# A nanobody against a putative PIN-family toxin

The target was a putative PIN-family toxin component of a toxin-antitoxin system.

Target sequence: MIRAVIDTNIIISGLFWRGLPKQVFEAVIEGRFVALTSQALLDELYDALNQNKFAANFAAIEMTADRFMNRYGTIVEQVESSEVPFDVIRDPKDRAVLGCAIGGNADCIVSGDKDLLVLKSYEGIPILTAAQFLQRLEET

Starting nanobody, numbered sequentially rather than by an antibody scheme: QVQLVESGGGLVQAEGSLRLSCLVSGDGFSTYPIGWYRQAPGKQREFVARIRDEEHIIYADSVRGRFTISKDNSKKTLYLQMGSLQPEDTAVYYCRLIPRDSYWGQGTQVTVSS

Backbone model:
């Protein structure tokens, strides 16, 4: 079964809006692959979901950030993250994605972030768009 | 604290084979991914292979099909079986227990002559 790290913005986009991120999010919920996370990524997701700008989105789906995180936490596999040097990528949130993937020995990373995507891979771990990842899931 | 000791390097002719070992003392060998890296003179250290268990193995493209990573949890030993060696494989080889990022061994030299 594929083991993948999903960038926080894909999870947020998939939770609230239609599109390819939604299909990735649904694949997590359906258990079609193992979604890896770390404490740093869970903290980032929680902090992002608690921003006031998502209050209407949560109301529309009759959910709260706390309830979502409790359910999401039971579905994903938490791993200990590896440190990634700042000269690999400057954004600490992007380093947290890479560190989770290395620490969990992920098969791939799924992201829409250009700074991650330009790397193409990191220490043997390919970095895929949502479209590329969904194609890989269909091939397995 | 964790200590890593690489061994098994040496001089070998092209198309030859070597088996590297990495003995790990300390906690985490069975729990965390562990891998091989290499550094040729004047180059940056590069990833070679990583294993968490027999179903979770990743190779660099340059070594896939030629190298085999394995480990023995009872001996706390990581192995790298290197076949079809080429001069470009000449490097100091290091093992690394992930995410124990500060712990590198002293390395073992592999030299492949043409």

Every structure and outcome here came from computation, and nothing was measured.

## Pro33 to Arg

We began by changing the binder's Pro33 to Arg, and the mutant ranked far worse than the starting design, our first reference. This CDR1 proline had rested against the target's Asn105. With arginine, the complex could not be placed reliably, perhaps because a long, charged side chain did not fit there. We kept proline.

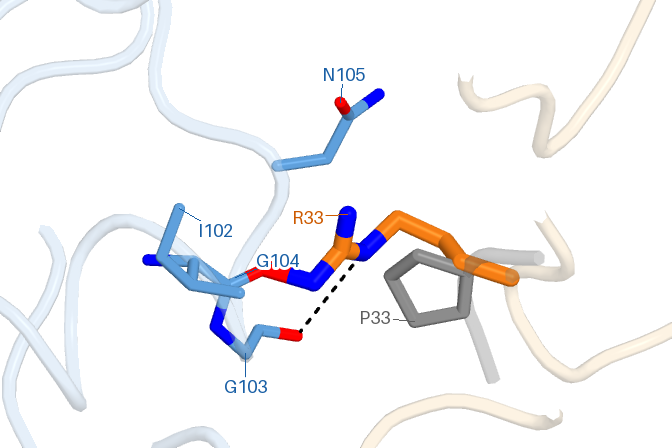
Pro33 to Arg near target residues Ile102 to Asn105, with the old side chain gray, the new one orange and the target's residues blue. Throughout, dashed lines are the polar contacts of just the one model drawn; the text follows the consensus of the predictions, so the two can differ.

## Arg100 to Ser

Changing Arg100 to Ser, in CDR3, was predicted to improve binding. Neither side chain held a steady contact with the target, but next door, the backbone of the binder's Pro99 gained a hydrogen bond to target Ser82. The benefit may therefore have come indirectly, through the loop's position. This mutant became the reference.

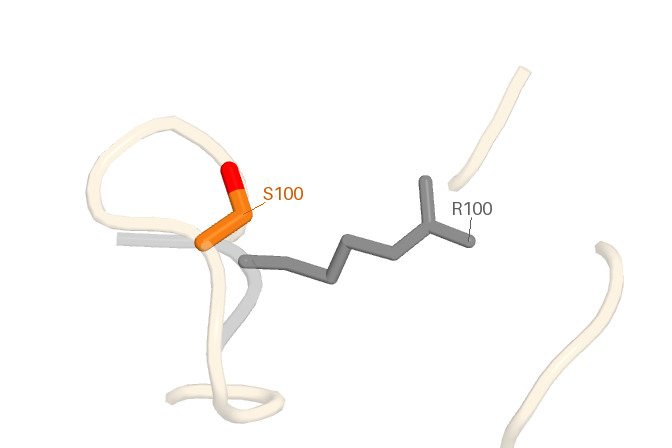
Arg100 to Ser, with no target residue close enough to be drawn.

## Ile98 to Tyr and Pro99 to Leu

With two CDR3 mutations together, Ile98 to Tyr and Pro99 to Leu, the modelled interface deteriorated. Tyrosine kept isoleucine's contact with target Ile102 and also reached Ser82. Leucine retained the backbone hydrogen bond to Ser82 but lost proline's packing against it and Glu80. Elsewhere, new hydrogen bonds formed to target Glu80 and Glu83, while the binder's Phe47 left target Gly124. We could not blame either mutation alone, and dropped both.

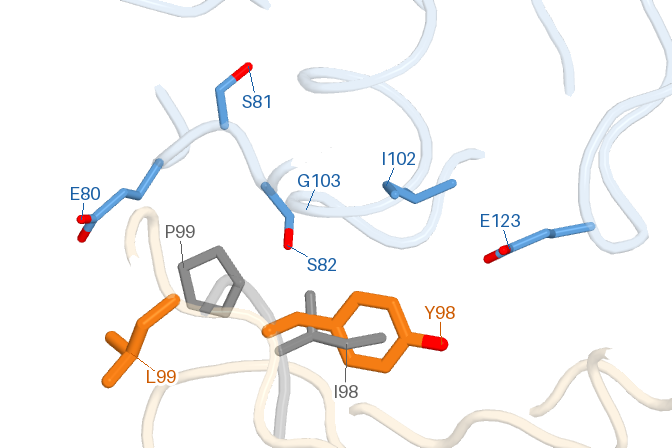
Ile98 to Tyr and Pro99 to Leu, with target residues including Glu80, Ser82 and Ile102.

## Tyr32 to His and Asp101 to Gly

Pairing Tyr32 to His with Asp101 to Gly left the ranking about the same. In CDR1, histidine preserved tyrosine's hydrogen bond to target Glu80, though not its packing. In CDR3, glycine removed a negative charge close to target Glu83. The binder's Pro33 gained contact with target Gly103 and Asn105, while its Pro99 lost the bond to Ser82. Gains and losses may have cancelled, and the reference stood.

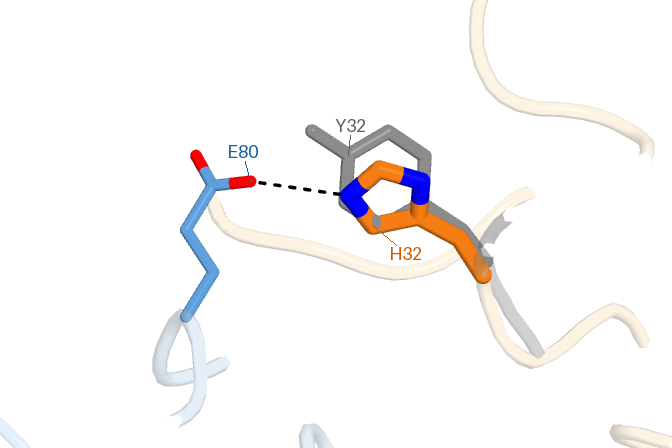
Tyr32 to His beside target Glu80.

## Ile98 to Pro

The Ile98 to Pro mutant ranked worse. Isoleucine had made a hydrophobic contact with target Ile102, and with proline no dependable arrangement of the complex emerged. Proline is shorter and restricts the backbone, so it may have both removed that contact and bent CDR3. Isoleucine stayed.

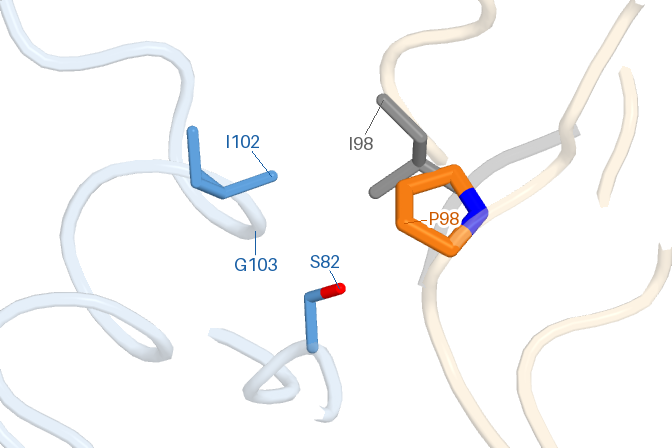
Ile98 to Pro near target Ser82, Ile102 and Gly103.

## Pro33 to Ser

Predicted affinity was far lower for Pro33 to Ser. In the reference, proline only grazed target Ile102, Gly103 and Asn105, yet serine left the binder's placement uncertain. Since a small replacement had now fared like a large one, crowding alone seemed an unlikely explanation. Proline's ring may have been holding CDR1 in shape, and we retained it.

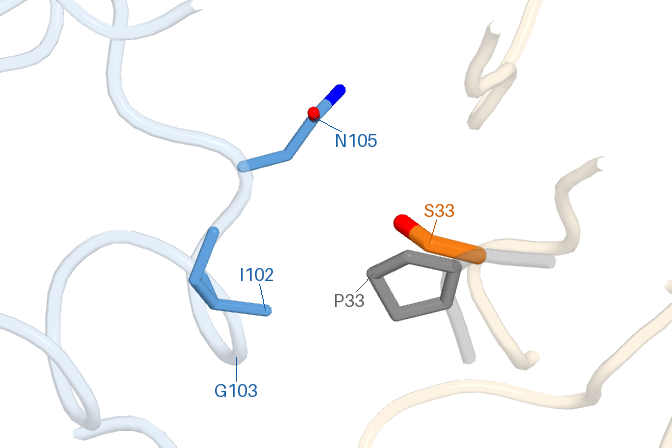
Pro33 to Ser near target Ile102, Gly103 and Asn105.

## Arg96 to Tyr

Arg96 to Tyr, at the base of CDR3, was predicted to destabilize the complex severely. Arginine had hydrogen-bonded to target Ser82, whereas the mutant gave no trustworthy binding mode. A rigid, neutral ring was probably a poor substitute for a flexible positive side chain near the target's acidic Glu83 and Glu123. We discarded it.

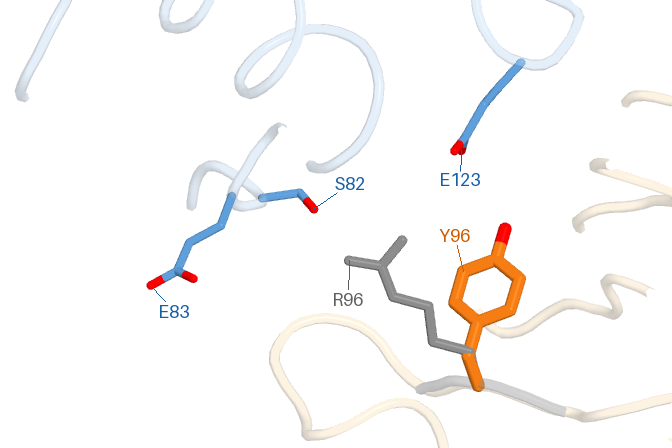
Arg96 to Tyr, with the mutant laid onto the earlier design's pose, near target Ser82, Glu83 and Glu123.

## Pro99 to Ser

When we changed Pro99 to Ser, the modelled interface improved. Serine itself only brushed target Glu80, Ser81 and Ser82, giving up proline's packing and backbone hydrogen bond. The gains appeared at other binder residues: Arg96 formed a salt bridge with target Glu123, and Ser100 hydrogen-bonded to Glu80 through both backbone and side chain. A small, less constrained residue may have let CDR3 settle differently. This became the reference.

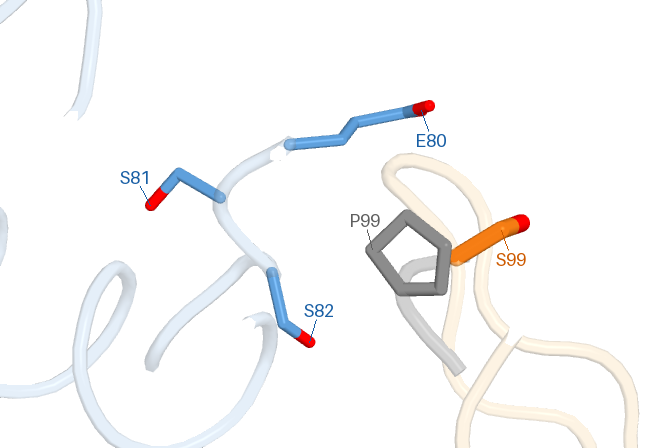
Pro99 to Ser beside target Glu80, Ser81 and Ser82.

## Tyr32 to Thr

Tyr32 to Thr was predicted to impair binding. Tyrosine had lain against target Glu80 and hydrogen-bonded to it, while threonine made no lasting contact. Both carry a hydroxyl, so the likely difference was reach, with threonine's sitting too close to the backbone. Tyrosine remained in the reference.

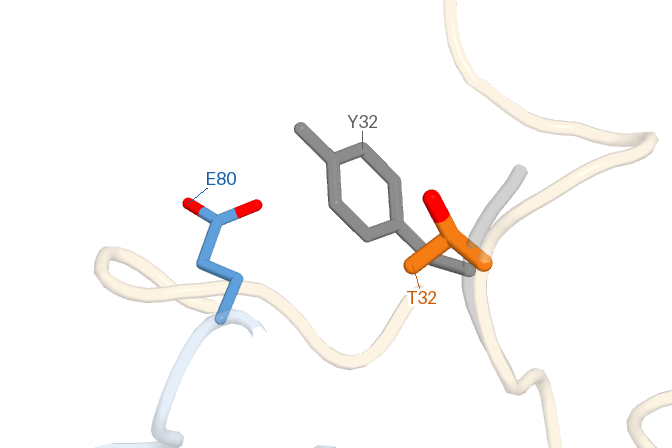
Tyr32 to Thr beside target Glu80.

## His56 to Asn

In CDR2, His56 to Asn ranked far better. Histidine had leaned on target Arg3 and bonded to Asn105 through its own backbone. Asparagine kept that bond, nestled against Asn105, and added hydrogen bonds to its backbone and side chain. An amide can both donate and accept, which plausibly suited this partner. Nearby, the binder's Arg52 picked up contact with Arg3, and its Ile58 lost contact with Asn105. We carried this mutation forward.

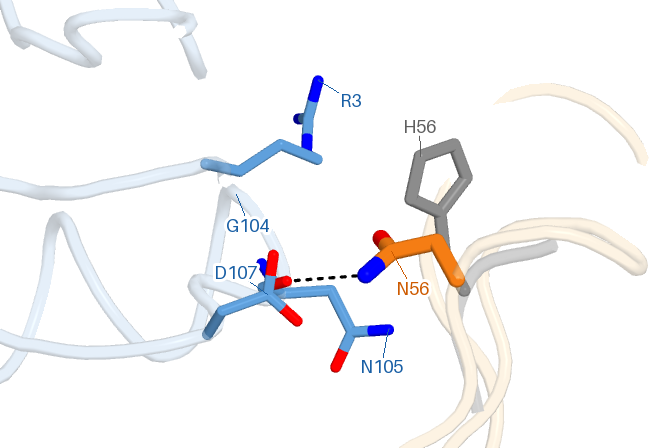
His56 to Asn among target Arg3, Gly104, Asn105 and Asp107.

## Ile57 to Ser

One residue along, Ile57 to Ser made no appreciable difference to the ranking. Both residues merely skimmed target Asn105, so trading a hydrophobic side chain for a small polar one apparently changed little that the target touched. The reference kept isoleucine.

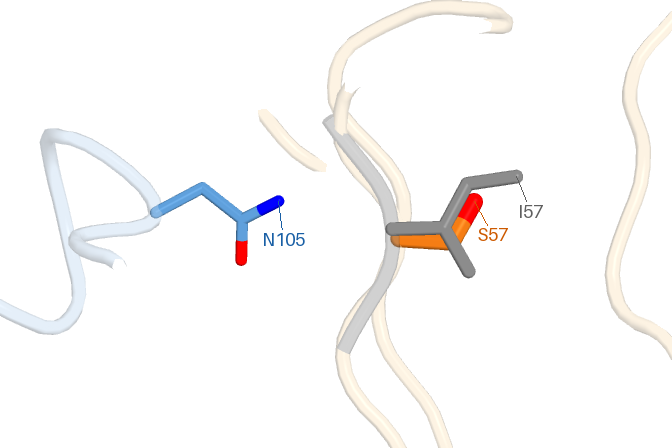
Ile57 to Ser near target Asn105.

## Pro33 to Gly

With Pro33 to Gly, the modelled interface deteriorated sharply. Proline had been seated against target Gly103 and Asn105, but glycine held no stable contact, and the binder's Arg52 also lost its contact with target Arg3. As with arginine and serine, the ring was gone, suggesting that its shape, its rigidity or both mattered. Proline stayed.

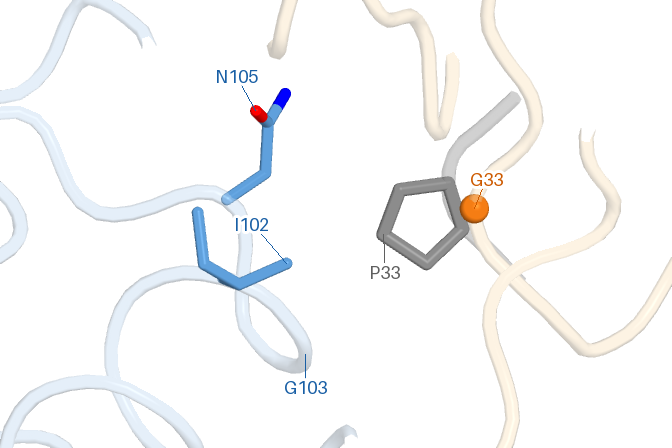
Pro33 to Gly near target Ile102, Gly103 and Asn105.

## Tyr32 to Arg and Ser100 to Arg

Together, Tyr32 to Arg and Ser100 to Arg gave higher predicted affinity. Arg32 replaced tyrosine's hydrogen bond and packing with a salt bridge to target Glu80. Arg100 gave up serine's contacts with Glu80 and formed a backbone-to-backbone hydrogen bond with target Glu83, while the binder's Ser99 gained a backbone bond to Ser82.

Positive charge plausibly suited this acidic loop. But remember that removing Arg100 had helped earlier, in a different background, and we could not separate these mutations. Both entered the reference.

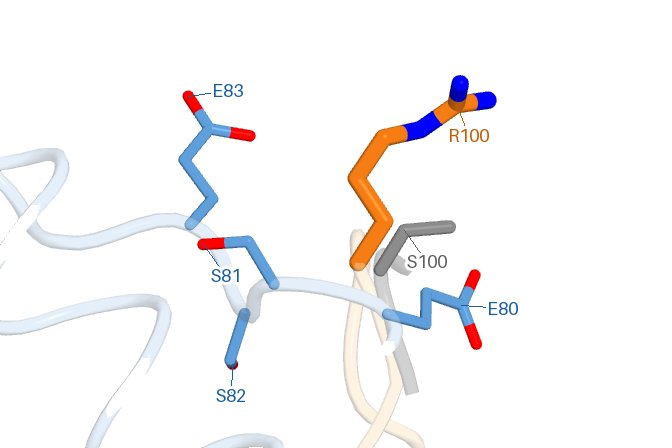
Ser100 to Arg alongside target Glu80, Ser81, Ser82 and Glu83.

## Asp101 to Glu

Predicted binding was essentially unchanged by Asp101 to Glu. The longer side chain still put a negative charge close to target Glu83, so any repulsion presumably persisted. We stayed with aspartate.

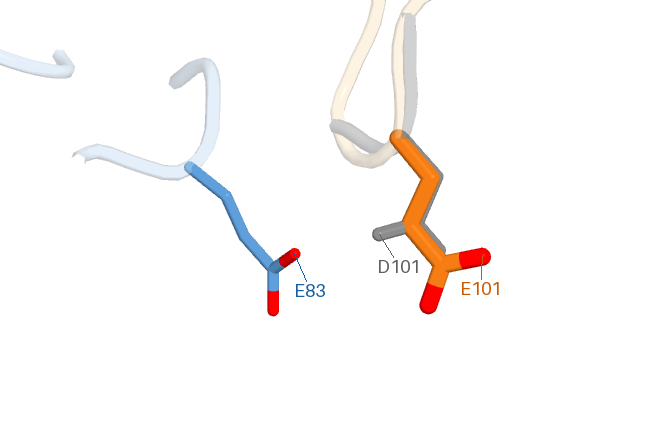
Asp101 to Glu near target Glu83.

## Arg96 to Asn

For Arg96 to Asn, predicted affinity was lower. Arginine had linked target Ser82, by a hydrogen bond, with Glu123, by a salt bridge. Asparagine engaged neither, and the backbone bonds from the binder's Ser99 and Arg100 disappeared too. Taken with the tyrosine mutant, this suggested that arginine's charge and reach helped anchor CDR3. We kept it.

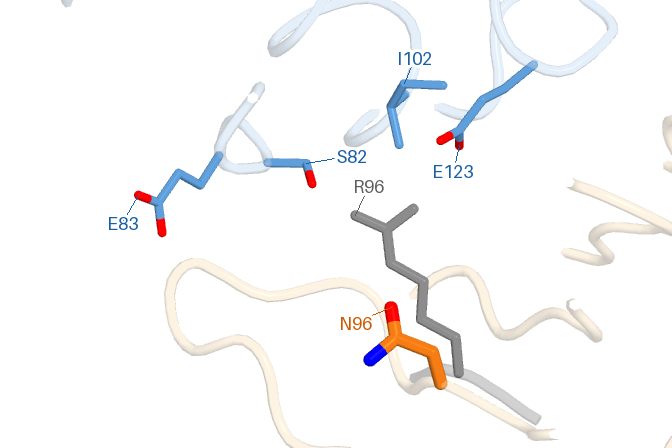
Arg96 to Asn among target Ser82, Glu83, Ile102 and Glu123.

## Ile57 to Val

The Ile57 to Val mutant ranked about level with the reference. Valine, like isoleucine and serine, had only glancing contact with target Asn105, consistent with a side chain that contributed little to the interface. We did not adopt it.

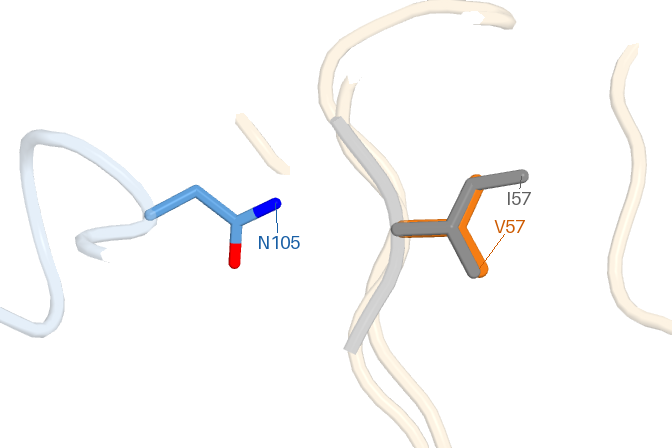
Ile57 to Val near target Asn105.

## The final design and what this target wanted

The best design overall came from the Tyr32 to Arg and Ser100 to Arg mutant. It ranked far better than the start, and its interface was predicted with confidence. Because position 100 had returned to arginine, the net mutations were Tyr32 to Arg, His56 to Asn and Pro99 to Ser.

Final sequence: QVQLVESGGGLVQAEGSLRLSCLVSGDGFSTRPIGWYRQAPGKQREFVARIRDEENIIYADSVRGRFTISKDNSKKTLYLQMGSLQPEDTAVYYCRLISRDSYWGQGTQVTVSS

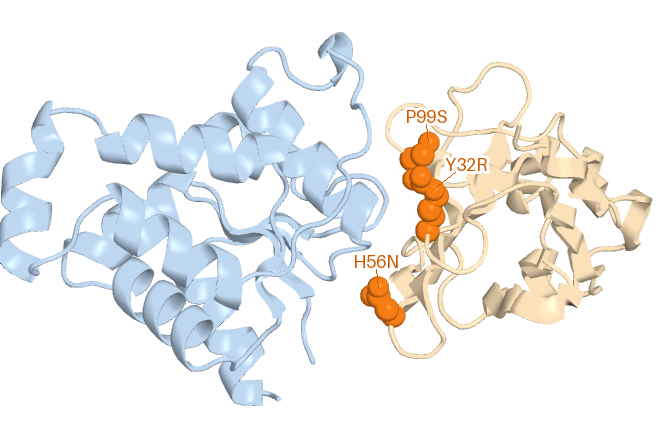
The whole final complex, with the target pale blue, the binder pale orange and the side chains that differ from the start as orange spheres.

So what did the predictions favor? Around target Asn105, they favored a hydrogen-bonding amide at binder position 56 and proline at 33. Toward the acidic residues, they favored reach: arginine at 96 to span target Ser82 and Glu123, and a hydrogen-bond donor at 32 long enough to meet Glu80. The final design had arginine at 32, though that mutation was never tested alone.

In CDR3, they favored hydrophobic isoleucine at 98 against target Ile102 and a small serine at 99, with the backbone of 99 and 100 bonding to target Ser82 and Glu83. The preferred side chain at 100 remained unsettled. The binder's Tyr37, Phe47, Arg50, Arg52 and Ile58 also contacted the target, around Glu123, Gly124, Asn105 and Arg3, but were never varied.

Binder positions 57 and 101 tolerated the changes we tried. What the predictions argued against was replacing Pro33, swapping Arg96 for a neutral residue, shortening position 32 to threonine, putting proline at 98, or enlarging 98 and 99 together.